# Side-chain swaps in a nanobody against an archaeal NUDIX hydrolase

The target, a NUDIX hydrolase (possibly one domain of it) from a Methanomicrobiales archaeon: MIPGEVPMIPAARSRPVEYEARNILASGGYHASRFSGLCSPVNVVGFNTRDLLLVQVRRARKPPGSITEINARFRTDLDSLRKIGGPRYCRKELWLYNLQEGWRSFEVFPGGVMELPEPRTGGRWP

The starting nanobody: QVQLVESGGGLVQAEGSLRLSCLVSGDIDSISDAGWYRQAPGKQREFVARIDFDGDTLYADSVRGRFTISKDNSKKTLYLQMGSLQPEDTAVYYCRLFNSPKYWGQGTQVTVSS

The site combined the target's helical V17, E20 and I24, strand residues R59, Y97 and W103, and loops bearing P16, L99 and W125. The nanobody met it mostly through CDR2, with contributions from CDR1, CDR3 and framework Y37.

However plausible they seem, all structures and binding effects here were predicted, not measured. Numbering runs sequentially along each chain, without an antibody scheme, and residues belong to the nanobody unless assigned to the target.

## 1. A34Y and R50G

Swapping A34Y in CDR1 and R50G in CDR2 was predicted to be very harmful. R50 had hydrogen-bonded to target Y97 and the backbone of target L99, which glycine has no side chain to do. A34 had only grazed target W125. The mutant had no reliable pose, so its contacts were unknown.

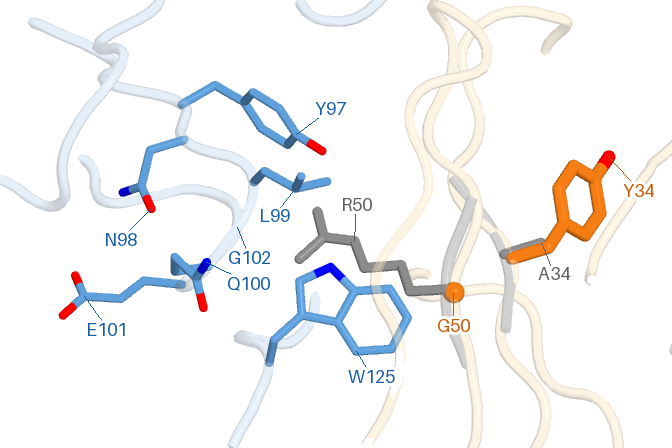
R50G and A34Y near target Y97, L99 and W125, overlaid on the earlier pose, with old side chains gray, new ones orange and target residues blue. Here and below, any dashes link polar atoms that lie close in one sampled model; the text follows the consensus of the predictions, so the two can differ.

## 2. R50V and L58S

The CDR2 mutant R50V/L58S ranked far lower than the start. Valine lacks arginine's reach and charge, while serine offers little of the surface that L58 had laid against target L99 and Q100. Either loss could explain why no dependable pose emerged.

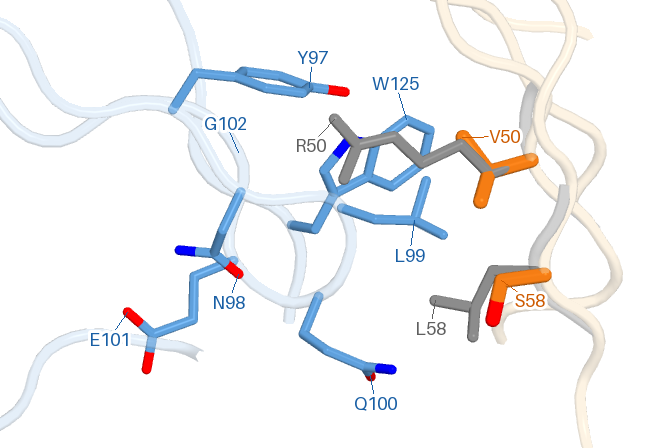
R50V and L58S on the earlier pose, near target Y97, L99 and Q100.

## 3. R50M, D52V and F98T

With R50M, D52V and the CDR3 swap F98T, predicted affinity decreased sharply, and the pose was uncertain. Methionine kept length but no charge. Valine could not reproduce D52's salt bridge to target R59 or hydrogen bond to target Y97, and threonine removed a ring from beside target W125.

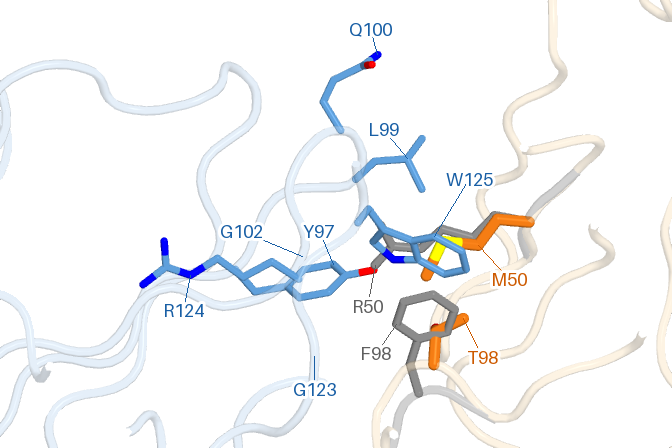
R50M and F98T on the earlier pose, near target Y97, L99 and W125.

## 4. R50L and F53Y

Pairing R50L with F53Y gave much lower predicted affinity and no settled pose. Leucine again removed the hydrogen-bonding tip at position 50. Tyrosine added a hydroxyl to a ring that had nestled among target P16, V17, E20, Y97 and W103, perhaps with little room to spare.

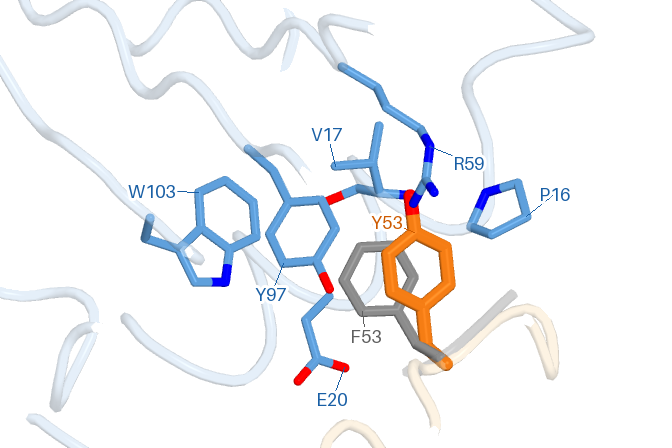
F53Y on the earlier pose, among target P16, V17, E20 and Y97.

## 5. F98I and N99Q

The CDR3 mutant F98I/N99Q ranked lower. F98 had rested on target G123 and W125, and N99 had hydrogen-bonded to target E20. Isoleucine lacks a flat face and glutamine holds its amide farther out, but the pose was too uncertain to show which mattered.

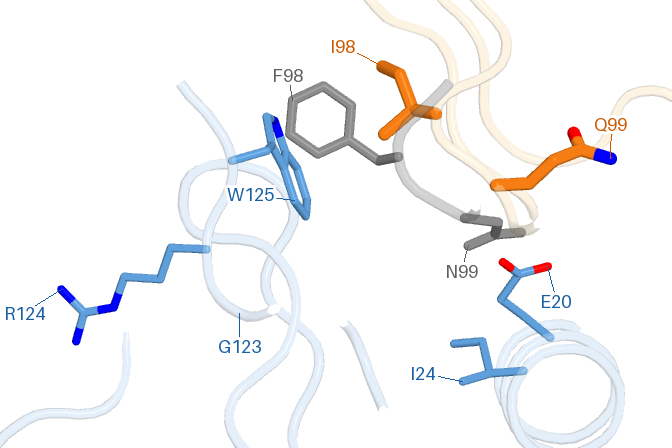
F98I and N99Q near target E20, G123 and W125.

## 6. D56T and N99F

D56T and N99F together were predicted to be strongly harmful. Threonine gave up the charge that had paired D56, in CDR2, with target R59. Phenylalanine put a bulky nonpolar ring where an amide had met target E20. The mutant could not be placed reliably.

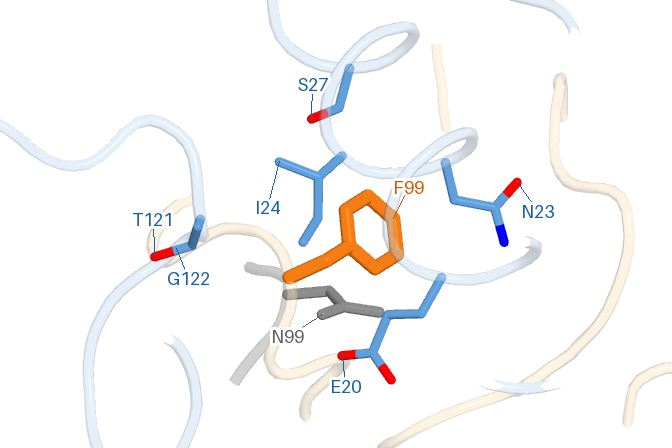
N99F near target E20, N23 and I24.

## 7. F53Y and D56T

Predicted affinity also fell steeply for F53Y with D56T, again without a trustworthy pose. The mutant kept R50 and N99, so the added hydroxyl at 53, the lost charge facing target R59, or both apparently sufficed to upset the interface.

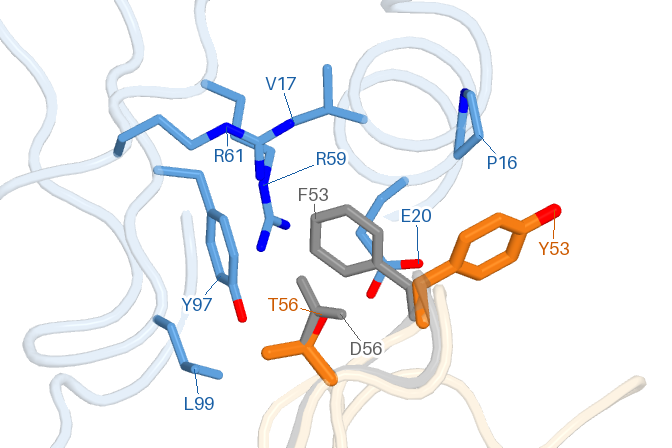
F53Y and D56T on the earlier pose, near target V17, R59 and L99.

## 8. D33S and F53V

For D33S in CDR1 with F53V, predicted affinity was lower and the placement unclear. D33 had hydrogen-bonded to target Y97 and touched target W125. Serine may have been too short for that role, and valine too small to cover the surface under F53.

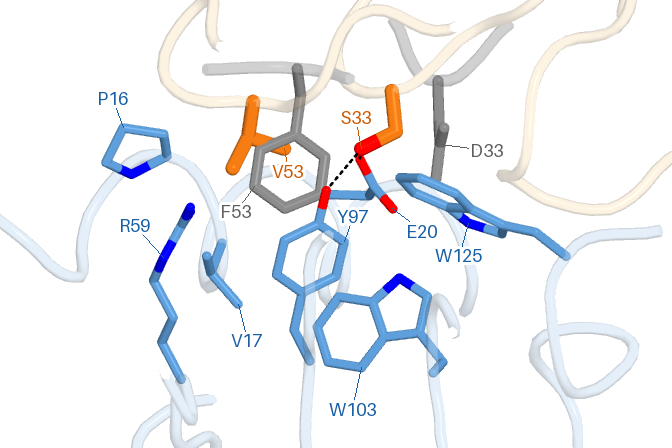
F53V and D33S near target V17, Y97 and W125.

## 9. D33E, D56H and N99Y

The triple mutant D33E/D56H/N99Y ranked far below the start. It lengthened the acid beside target Y97, removed an acid facing target R59 and introduced a large ring near target E20. Without a reliable pose, these effects could not be separated.

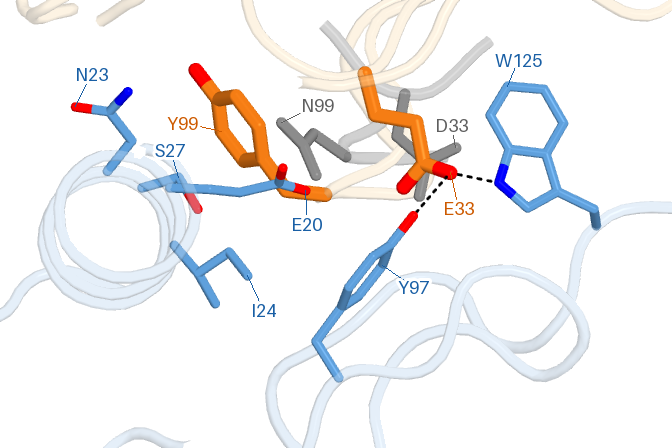
N99Y and D33E near target E20, Y97 and W125.

## 10. D52S and D56T

Combining D52S with D56T greatly decreased predicted affinity and left the pose unresolved. Both aspartates had formed salt bridges with target R59. Small hydroxyl side chains left only D54 to offset that arginine, which was probably too little.

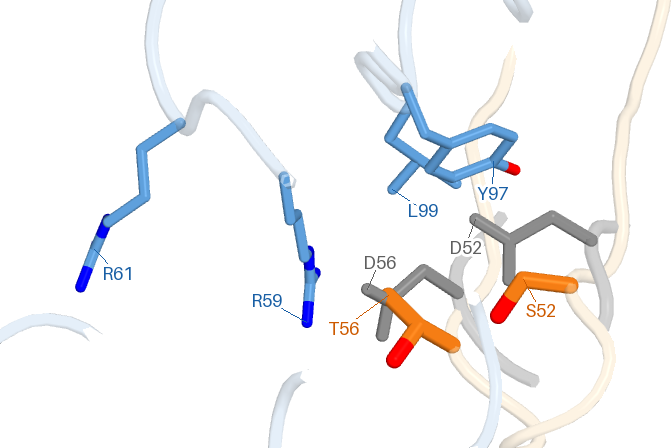
D52S and D56T near target R59, Y97 and L99.

## 11. L58Q, N99L and P101H

Predicted affinity was far lower with L58Q, N99L and P101H, and no convincing pose appeared. Glutamine made the contact with target L99 more polar, while leucine could not hydrogen-bond to target E20. P101 had no steady target contact, though replacing it might have loosened CDR3.

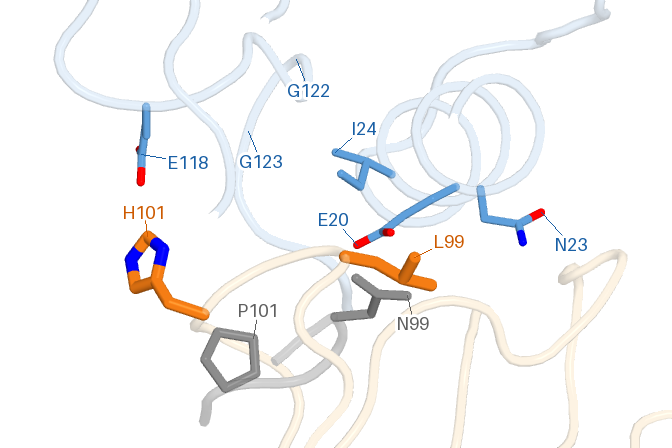
N99L and P101H near target E20, I24 and G122.

## 12. D29S and R50K

The swaps D29S and R50K were predicted to be helpful, and this mutant became the running best. K50 kept the hydrogen bond to the backbone of target L99 but lost arginine's contacts with target Y97 and W125. Position 29, in CDR1, made no steady contact either way.

Elsewhere, F53 left target W103, and D33 came near the like-charged target E20, so the contacts did not explain the gain. Since glycine, valine, methionine and leucine at 50 had all appeared in lower-ranked mutants, a long, positive hydrogen-bond donor seemed to suit it.

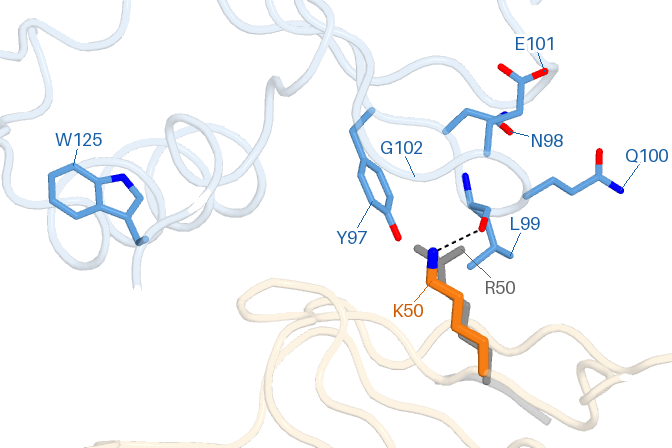
R50K near target Y97, L99 and W125.

## 13. S30G, F53W and N99G

Adding S30G, F53W and N99G increased predicted affinity, making this the running best. The pose shifted. W53 retained contact with target V17, E20 and Y97, traded target P16 for R59, and hydrogen-bonded to the backbone of target R15. Tryptophan supplies both a broad face and a ring NH, which may explain its fit.

G30 skimmed the target helix. N99 had by then only brushed target E20 and I24, and G99 lay lightly against target T121 and G122. S32 switched its hydrogen bond from target E20 to W103, and D33 escaped the repulsion from target E20. No swap could be credited alone.

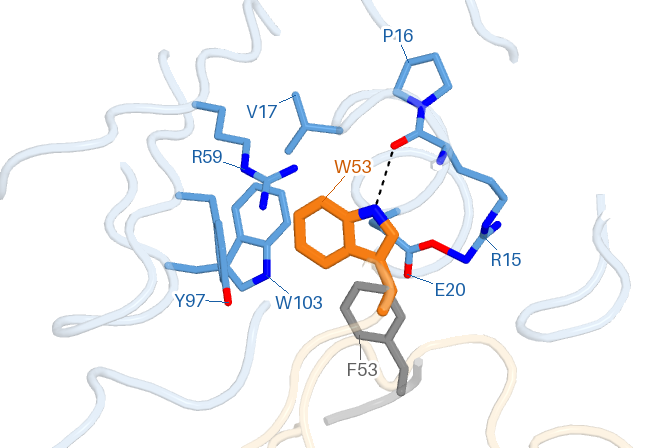
F53W among target R15, V17, E20, R59 and Y97.

## 14. S32T and G55D

The S32T/G55D mutant ranked higher and became the running best. In CDR1, T32 preserved serine's hydrogen bond to target W103 and contact with target E20, while adding packing against target I24 and W103, plausibly through its methyl group. Position 55 still had no steady contact, but D52 now leaned on target Y97 and D54 on target R59, so G55D may have acted indirectly.

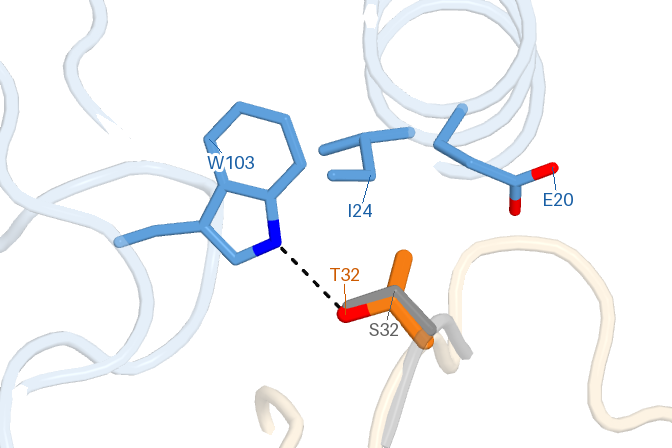
S32T beside target E20, I24 and W103.

## 15. L58Y and F98L

L58Y with F98L was predicted to be very harmful, and the pose became unreliable. Tyrosine may have crowded target L99 and Q100, where leucine had fitted. Leucine at 98, like threonine and isoleucine before it, offered target W125 no aromatic ring.

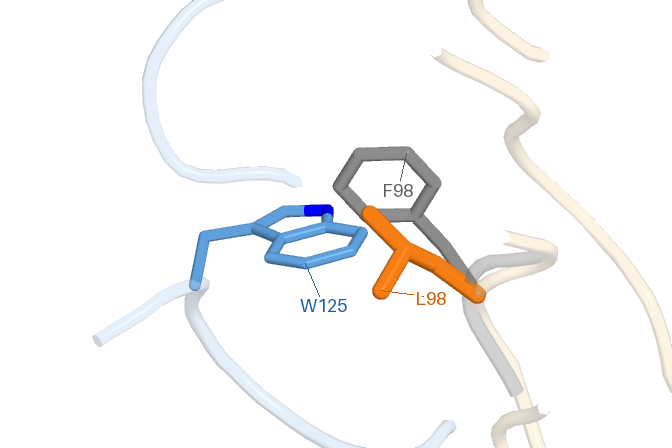
F98L on the earlier pose, beside target W125.

## 16. W53Y and D54W

Predicted affinity dropped markedly with W53Y and D54W, leaving no clear pose. Tyrosine lacks the ring NH suited to the backbone of target R15. Tryptophan at 54 replaced a small acid that had hydrogen-bonded to target S14 and formed a salt bridge with target R59.

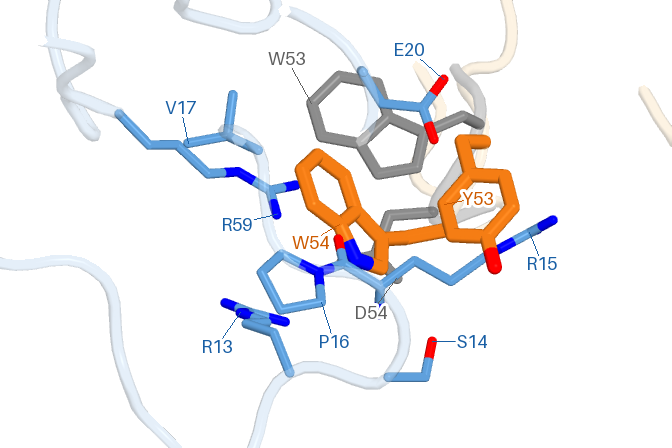
W53Y and D54W on the earlier pose, near target S14, R15 and R59.

## 17. T32V and D54M

The T32V/D54M mutant ranked far below the running best and could not be placed with confidence. Valine matches threonine's shape but lacks the hydroxyl for bonding to target W103, and methionine cannot pair with the charge of target R59. Hydrophobic bulk apparently could not replace one or both polar contacts.

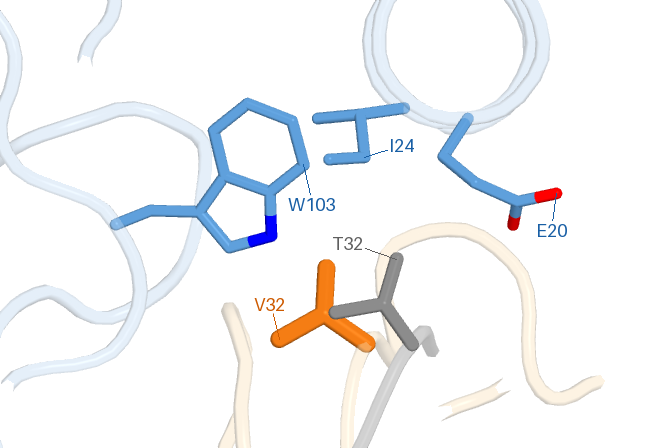
T32V on the earlier pose, beside target E20, I24 and W103.

## 18. D52N and F98H

With D52N and F98H, predicted affinity was higher, and the mutant took over as the running best. N52 lost the salt bridge to target R59 and the contact with target L99, yet kept its hydrogen bond and packing with target Y97. Aspartate's shape thus seemed more important here than its charge, with D54 and D56 still present.

H98 kept a ring against target W125, touched target G122 and hydrogen-bonded to the backbone of target T121. Y37 also gained a hydrogen bond to target W125, and K50 one to that residue's backbone. This richer network may have outweighed the lost salt bridge.

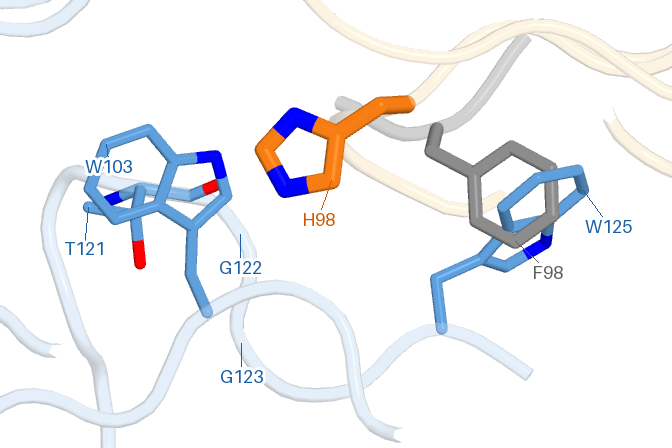
F98H near target T121, G122 and W125.

## 19. G30F, D33E and A34D

The CDR1 swaps G30F, D33E and A34D decreased predicted affinity greatly, so the running best stood. F30 settled against target N23 and S27, E33 added a hydrogen bond to target W125, and W53 reached target W103. D34, like alanine, only grazed target W125.

However, Y37 lost its hydrogen bond to target W125, W53 its bond to the backbone of target R15, and T32 its packing on target W103. The larger side chains may have displaced better contacts, and the new charge at 34 may have been poorly accommodated.

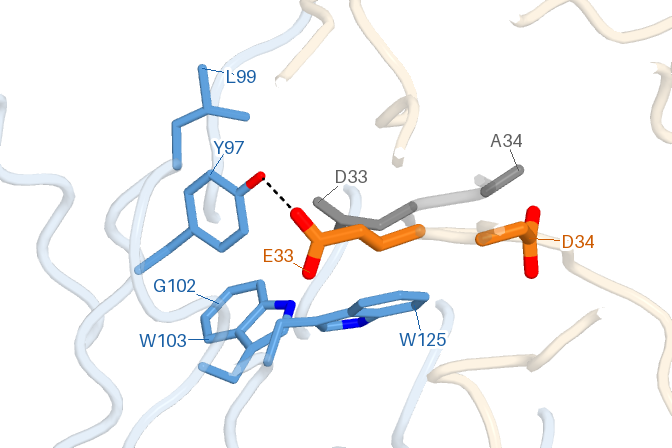
D33E and A34D near target Y97, W103 and W125.

## What the target wanted from a binder

The best design overall was mutant 18: QVQLVESGGGLVQAEGSLRLSCLVSGDISGITDAGWYRQAPGKQREFVAKINWDDDTLYADSVRGRFTISKDNSKKTLYLQMGSLQPEDTAVYYCRLHGSPKYWGQGTQVTVSS

It carried D29S, S30G, S32T, R50K, D52N, F53W, G55D, F98H and N99G, ranked far higher than the start, and had a confidently predicted interface.

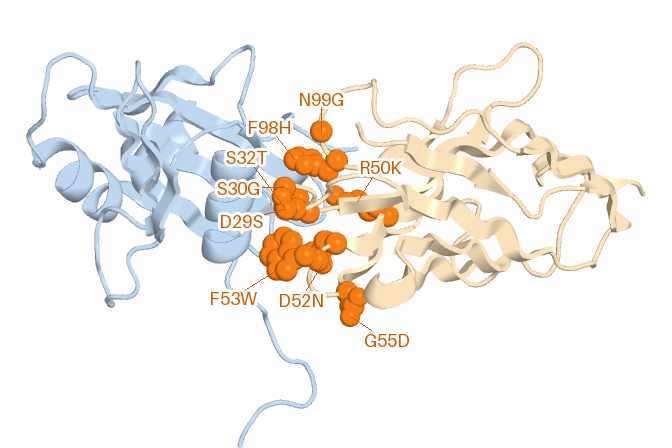
The final complex, with the target pale blue, the nanobody pale orange and side chains differing from the start as orange spheres.

Because swaps always came in groups, each positional preference remained an inference. The predictions favored a broad tryptophan at 53 between target R15, V17 and Y97, with acids at 54 and 56 facing target R59. They favored short hydrogen-bonding side chains at 33 and 52 for target Y97, and threonine at 32 for target I24 and W103. Around target W125 they favored Y37, a long positive lysine at 50 and a polar ring at 98, with L58 covering target L99 and P126.

They disfavored mutants with uncharged residues at 50, 54 or 56, tyrosine or valine at 53, nonaromatic residues at 98, replacements for L58, or extra bulk at 30, 33, 34 or 99.